Student: The target is a DUF3846 domain-containing protein from Streptomyces.

Target sequence: MPPITIASSDDHRFALIIQPTGAFRLLAWLPVSTPHHALCCDTARPVDLTTTLTLWIDQDAAAYGEKPNRAAHGLIQLYRPAPLPYVGNVVLTGTPDSDGTAAGLSRPQALALIDLYLDTATVGLMPRPRS

Starting nanobody sequence: QWQLVESGGGLVQAGGSLRLSCTASGRTDSIGSAGWYRQTAGNEREWVAYIFPEDFPLYADSVKGRFTISRDNAKNTVYLQMNSLKPEDTAVYYCAARLDANVFPANLDLIDSWGQGTPVTVSS

Predicted complex (target, then binder):
């Protein structure tokens, strides 16, 4: 019996944080990494985007005065329409395992997400890609 | 403050190749995330390529498959290998660096250091 799929996948070592400013951060996702630590919050709420992709938010961010994440809104809308942007930083990971532990993204997953984010973001740092 | 010195620009025929280098000095610590931007006359500076410390490169669509960004941390140097050059690639190329190694900047004002630019001309 192969011990297992997650153990064979050292390439699942990334997470993506998108800030309301439009800046994003590529995180090393280690066995000890957790969404609530990455968000600096008490409780991170998962929002499944696909069977392999989970968004994490701080549901209390608005109560603490954090800004709407308009930068991430475009990307999130491609997966799950929502009337309003989530508030504060958002974290993208793989889907949690049976223990609730958030899996990392593979390098190809992280790259694809970053490319898609840059296509949908309205930040002024760089020209929007053309197809 | 970082001092960035670009080299490797010049004149080349379409289909040719050039390799740009950007060496950071003035400090002993790593430059963090770095990238290449280019500017043509009458236009705003545009992003070309960017690299995170985890050897994680990103490219603008117009250069994907033709350009390769890389880094040598021992030399504090970032490279841009430009292959299959087109006349549209004619520009002044600028190196840019950030101290925060894991953050892709939201706008150009967040870039900590710029080089002086190196001209690249691609003739038909």
């Amino acid at each position: 019996m192969p011990p297992i799929t997650i153990a064979s996948s050292d390439d699942h070592r990334f997470a993506l944080i998108i800030q309301p400013t439009g800046a994003f951060r590529l995180l090393a996702w280690l066995p000890v990494s957790t969404p609530h630590h990455a968000l600096c919050c008490d409780t991170a709420r998962p929002v499944d985007l696909t069977t392999t992709l989970t968004l994490w938010i701080d549901q209390d961010a608005a109560a603490y005065g954090e800004k709407p994440n308009r930068a991430a809104h475009g990307l999130i809308q491609l997966y799950r329409p929502a009337p309003l942007p989530y508030v504060g930083n958002v974290v993208l990971t793989g889907t949690p395992d049976s223990d609730g532990t958030a899996a990392g993204l593979s390098r190809p997953q992280a790259l694809a997400l970053i490319d898609l984010y840059l296509d949908t973001a309205t930040v002024g740092l760089m020209p929007r890609p053309r197809s | 403050q970082w001092q960035l010195v670009e080299s490797g620009g010049g004149l080349v025929q379409a289909g040719g190749s050039l390799r740009l280098s950007c060496t950071a000095s003035g400090r002993t610590d790593s430059i963090g995330s770095a990238g290449w931007y280019r500017q043509t006359a009458g236009n705003e500076r545009e992003w070309v390529a960017y690299i995170f410390p985890e050897d994680f490169p990103l490219y603008a669509d117009s250069v994907k498959g033709r350009f390769t960004i890389s880094r040598d941390n021992a030399k504090n140097t970032v490279y841009l290998q430009m292959n299959s050059l087109k006349p549209e690639d004619t520009a002044v190329y600028y190196c840019a660096a950030r101290l925060d190694a894991n953050v892709f900047p939201a706008n150009l004002d967040l870039i900590d250091s710029w080089g002086q630019g190196t001209p690249v001309t691609v003739s038909s």

All structures and binding outcomes here are computed, not measured.

What happens when the binder's Phe56 is swapped to Tyr?

Tutor: Predicted affinity is far lower. Phe56, in CDR2, nestles among the target's Phe14, Leu26, Arg107, Ala110, Leu111 and Ile114, whereas the mutant has no reliable bound structure. Tyrosine adds only a hydroxyl, but burying a polar group in this mostly hydrophobic pocket is probably costly.

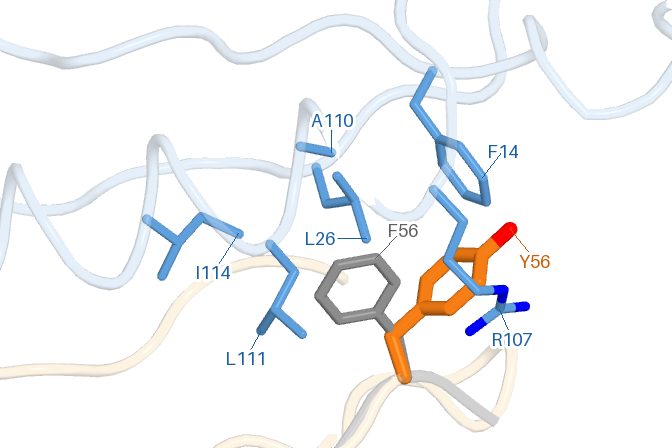
Phe56 to Tyr, overlaid on the parent's pose, with the old side chain gray, the new one orange, and target Phe14, Leu26, Arg107, Ala110, Leu111 and Ile114 blue. Only one of the repeated predictions is pictured each time, with dashes for its possible hydrogen bonds; the text counts only contacts that most of the models share.

Student: What about Asn102 to Val, in the binder's CDR3?

Tutor: That mutant has lower predicted affinity. Asn102 makes a backbone-to-backbone hydrogen bond with target Leu26, and with valine the binder's placement becomes uncertain. Valine has the same backbone atoms, so its branched side chain may crowd the site or restrict the loop's shape.

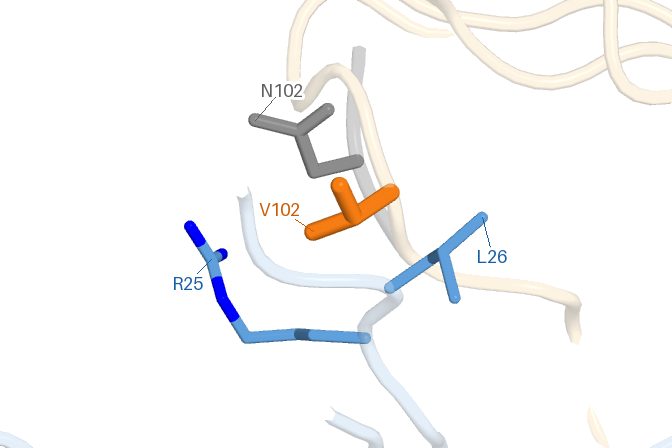
Asn102 to Val, beside target Arg25 and Leu26.

Student: And Phe52 to Asn, in CDR2?

Tutor: The swap leaves predicted affinity much lower. The binder's Phe52 rests against target Phe24 and Leu26, and no dependable complex emerges with asparagine. A small polar amide is likely a poor partner for those two oily side chains.

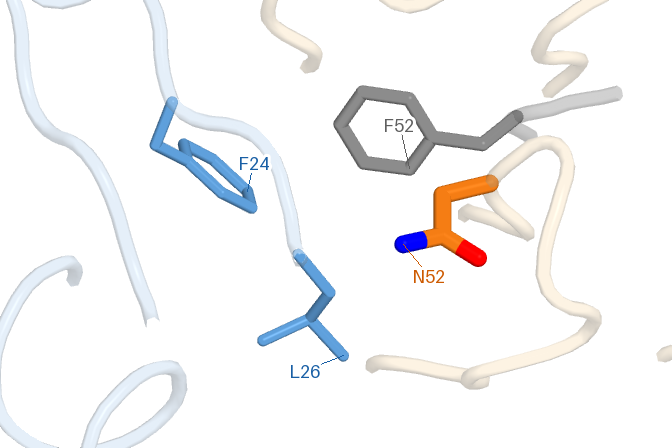
Phe52 to Asn, with target Phe24 and Leu26.

Student: How does Phe104 to Val fare in CDR3?

Tutor: Predicted affinity is far lower. The binder's Phe104 lies against target Phe24 and Leu125, and shares a backbone hydrogen bond with Phe24. The mutant cannot be placed with confidence. Valine is hydrophobic too, but perhaps too short to cover the same surface.

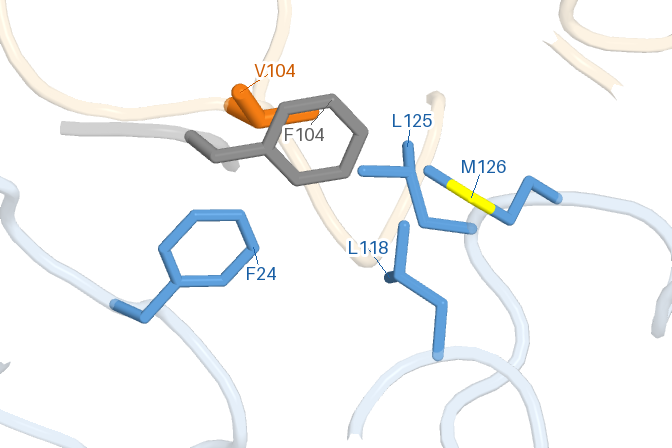
Phe104 to Val, overlaid on the parent's pose, near target Phe24, Leu118, Leu125 and Met126.

Student: What does the binder's Asn107 to Met do?

Tutor: It gives much lower predicted affinity. This CDR3 asparagine has no consistent contact with the target, so the contacts don't explain why the mutant lacks a clear binding mode. Asparagine might help hold the loop in shape.

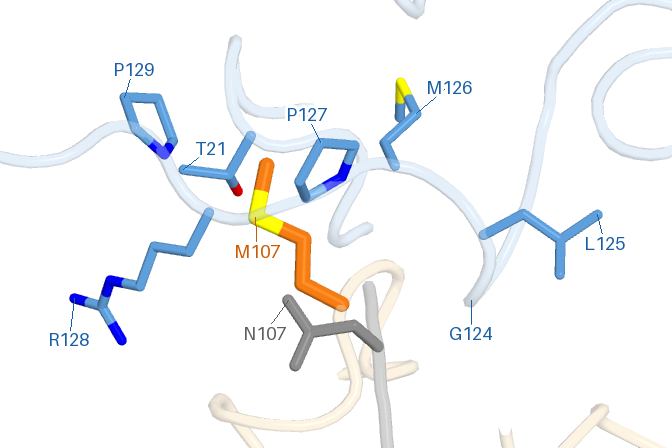
Asn107 to Met, with target Thr21 and the stretch from Gly124 to Pro129.

Student: Back at binder position 104, what about Phe104 to Leu?

Tutor: Here too, predicted affinity is far lower. No trustworthy arrangement replaces the ring's contacts with target Phe24 and Leu125. Leucine reaches further than valine, which suggests that a longer aliphatic chain still cannot stand in for the flat ring.

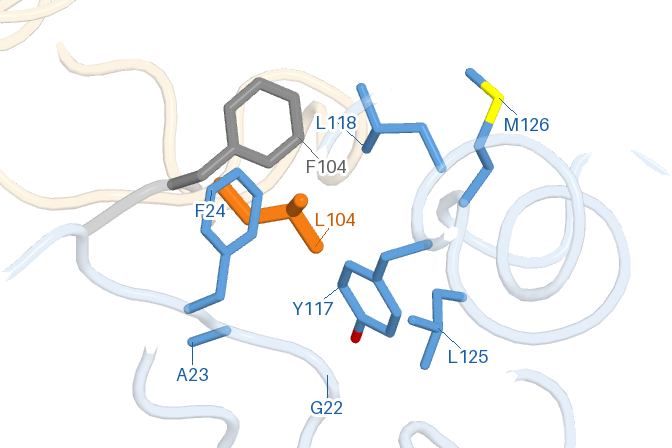
Phe104 to Leu, among target residues including Phe24, Tyr117, Leu118 and Leu125.

Student: And its CDR3 neighbor, Pro105 to Leu?

Tutor: Much lower predicted affinity results, so the starting design remains the parent sequence. Pro105 only grazes target Leu125, yet the mutant has no well-defined position on the target. So light a contact hardly explains the loss. Proline restricts the backbone, and may set the turn that presents the binder's Phe104.

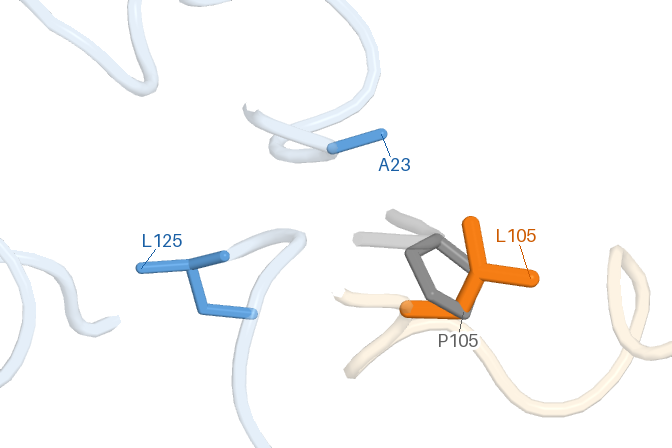
Pro105 to Leu, near target Ala23 and Leu125.

Student: What comes of the binder's Asn102 to Gly?

Tutor: Predicted affinity is higher, and this mutant becomes the parent sequence. The backbone hydrogen bond to target Leu26 disappears, and glycine just brushes target Phe24, Arg25 and Leu26. Meanwhile, the binder's Phe104 gains contact with target Leu118. Glycine's small size and flexibility may let the loop settle more comfortably, which would also fit the loss with the more restrictive valine.

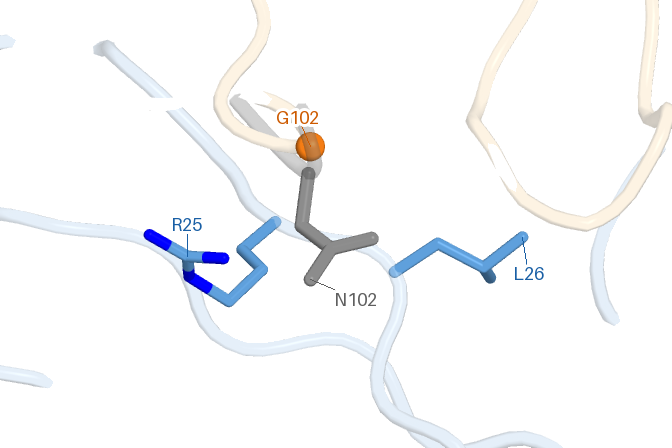
Asn102 to Gly, beside target Arg25 and Leu26.

Student: With Gly102 in the binder, what about Phe104 to Trp?

Tutor: Against the new parent sequence, predicted affinity is far lower. Phe104 now touches target Phe24, Leu118 and Leu125 and keeps its backbone bond to Phe24, while tryptophan yields no convincing complex. Since smaller side chains and a larger aromatic one all lose, the site seems to select for phenylalanine's particular size and shape.

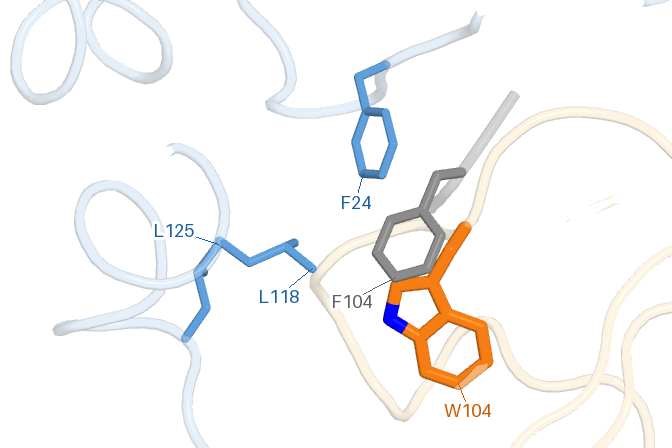
Phe104 to Trp, with target Phe24, Leu118 and Leu125.

Student: How does Phe56 to Tyr behave in this parent sequence?

Tutor: Once again, predicted affinity is much lower. Phe56 still fills the target pocket formed by Phe14, Leu26 and the helix from Arg107 to Ile114, and the mutant's placement is again unresolved. The glycine in CDR3 apparently does nothing to accommodate a hydroxyl here.

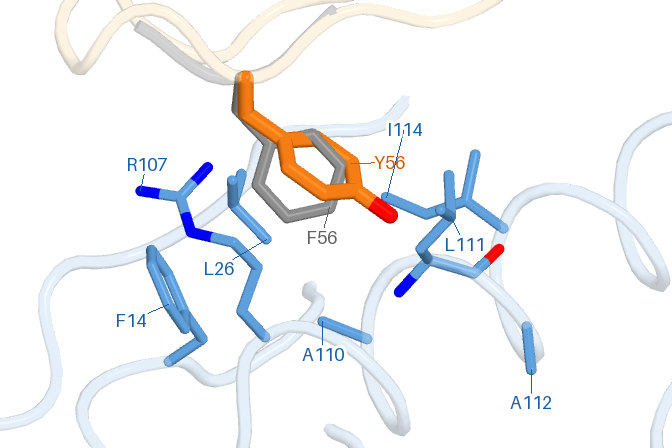
Phe56 to Tyr, overlaid on the parent's pose, amid target residues including Phe14, Leu26, Leu111 and Ile114.

Student: What about Leu58 to Ile, in CDR2?

Tutor: Predicted affinity is far higher, and the swap joins Gly102 in the parent sequence. Both leucine and isoleucine sit against target Phe24 and Ile114, and the binder's Phe104 actually loses its contact with target Leu118, so the contacts don't account for the gain. Isoleucine branches closer to the backbone, which may fit this hydrophobic patch more snugly or steady the binder's local structure.

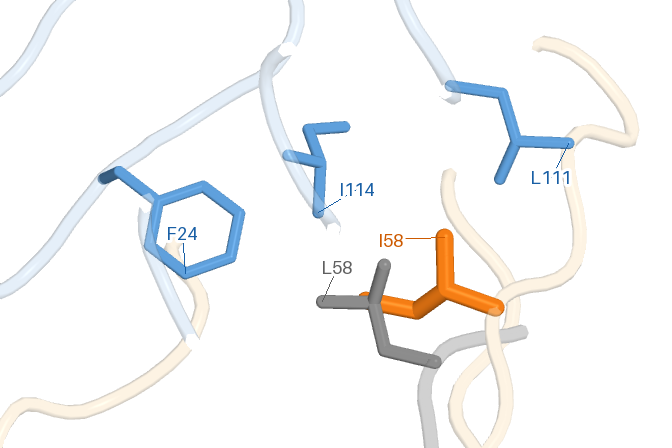
Leu58 to Ile, with target Phe24, Leu111 and Ile114.

Student: And Phe104 to Leu, now that the binder carries Ile58?

Tutor: It makes predicted affinity far lower, as before. In this parent sequence, Phe104 has both side-chain contact and a backbone bond with target Phe24, while the leucine mutant finds no reliable fit. The ring seems to matter even when it touches less of the target.

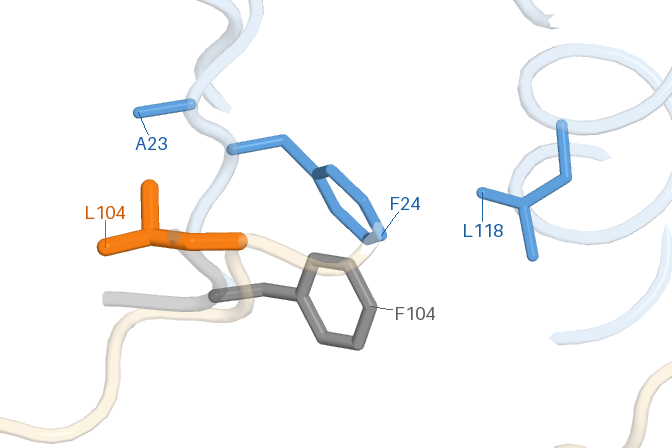
Phe104 to Leu, near target Ala23, Phe24 and Leu118.

Student: What happens with the binder's Phe56 to Trp?

Tutor: This mutant's predicted affinity is much lower. Phenylalanine fits between the target's strand residues Phe14 and Leu26 and its helix, but tryptophan leaves the binding mode in doubt. Taken with tyrosine, that suggests a pocket with little room for extra bulk or polarity.

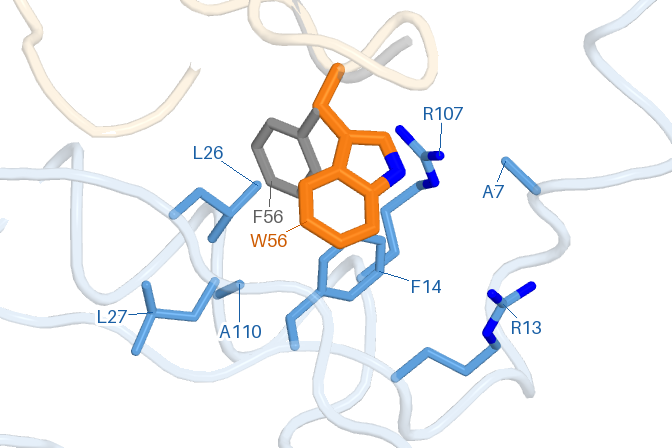
Phe56 to Trp, overlaid on the parent's pose, with target residues including Phe14, Leu26, Arg107 and Ala110.

Student: How about Phe52 to Leu, in CDR2?

Tutor: Predicted affinity comes out higher, so Leu52 is carried into the parent sequence. Leucine keeps the contacts with target Phe24 and Leu26, but the binder shifts on the target. Its Glu54 gains a salt bridge to target Arg13 and recovers a backbone hydrogen bond to target Arg107 seen in the starting design.

In CDR3, Val103 leaves target Arg25 and takes over the backbone bond to target Phe24 from Phe104, which also stops leaning on that residue. Given the asparagine result, position 52 appears to need hydrophobicity but not a ring. The gain may owe as much to the rearrangement as to leucine's own contacts.

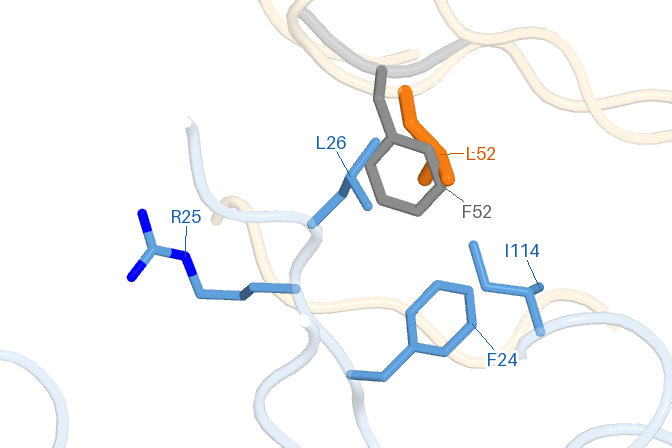
Phe52 to Leu, with target Phe24, Arg25, Leu26 and Ile114.

Student: And the binder's Leu110 to Asn, in CDR3?

Tutor: Predicted affinity is lower, and the parent sequence keeps its leucine. Leu110 presses against target Ala23, which asparagine scarcely reaches. The binder's Leu52 also loses contact with target Leu26, and its Glu54 loses the salt bridge to target Arg13. This small hydrophobic contact may therefore help hold the whole binder in position.

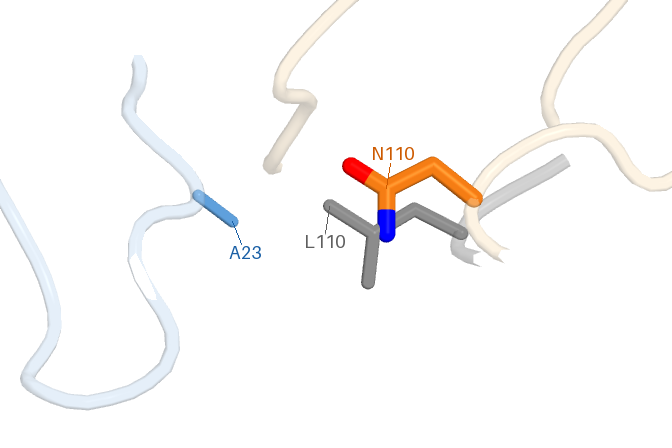
Leu110 to Asn, beside target Ala23.

Student: Which design is best overall?

Tutor: The one combining Asn102 to Gly, Leu58 to Ile and Phe52 to Leu. Its predicted affinity is far higher than the starting design's, and its interface is modelled with confidence.

Final sequence: QWQLVESGGGLVQAGGSLRLSCTASGRTDSIGSAGWYRQTAGNEREWVAYILPEDFPIYADSVKGRFTISRDNAKNTVYLQMNSLKPEDTAVYYCAARLDAGVFPANLDLIDSWGQGTPVTVSS

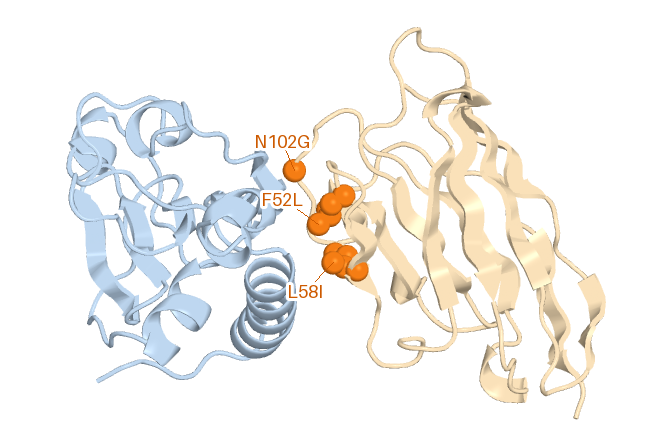
The whole final complex, with the target pale blue, the binder pale orange, and side chains that differ from the start as orange spheres.

Student: So what does this target want from a binder?

Tutor: The predictions favor a closely fitted hydrophobic CDR2. That means Phe56 in the pocket between the target's strands and helix, Leu52 against target Phe24 and Leu26, and Ile58 against target Ile114. Around this core, the binder's Glu54 and Lys64 form salt bridges with target Arg13 and Asp115 respectively, and its Trp47 covers target Leu118, though no swap tests those three positions.

In CDR3, the predictions favor a flexible Gly102, an aromatic Phe104 and a hydrophobic Leu110, with Pro105 and Asn107 retained. In the final design, the binder's Val103 pairs with the backbone of target Phe24, and its Phe104 rests on target Tyr117, Leu118 and Ala121, although all the swaps at 104 precede that arrangement.

On the binder, the predictions argue against asparagine at 52 or 110, larger or more polar rings at 56, valine at 102, and either smaller aliphatic side chains or tryptophan at 104. They also counsel care at 105 and 107, where residues with little or no target contact at the start are still costly to replace.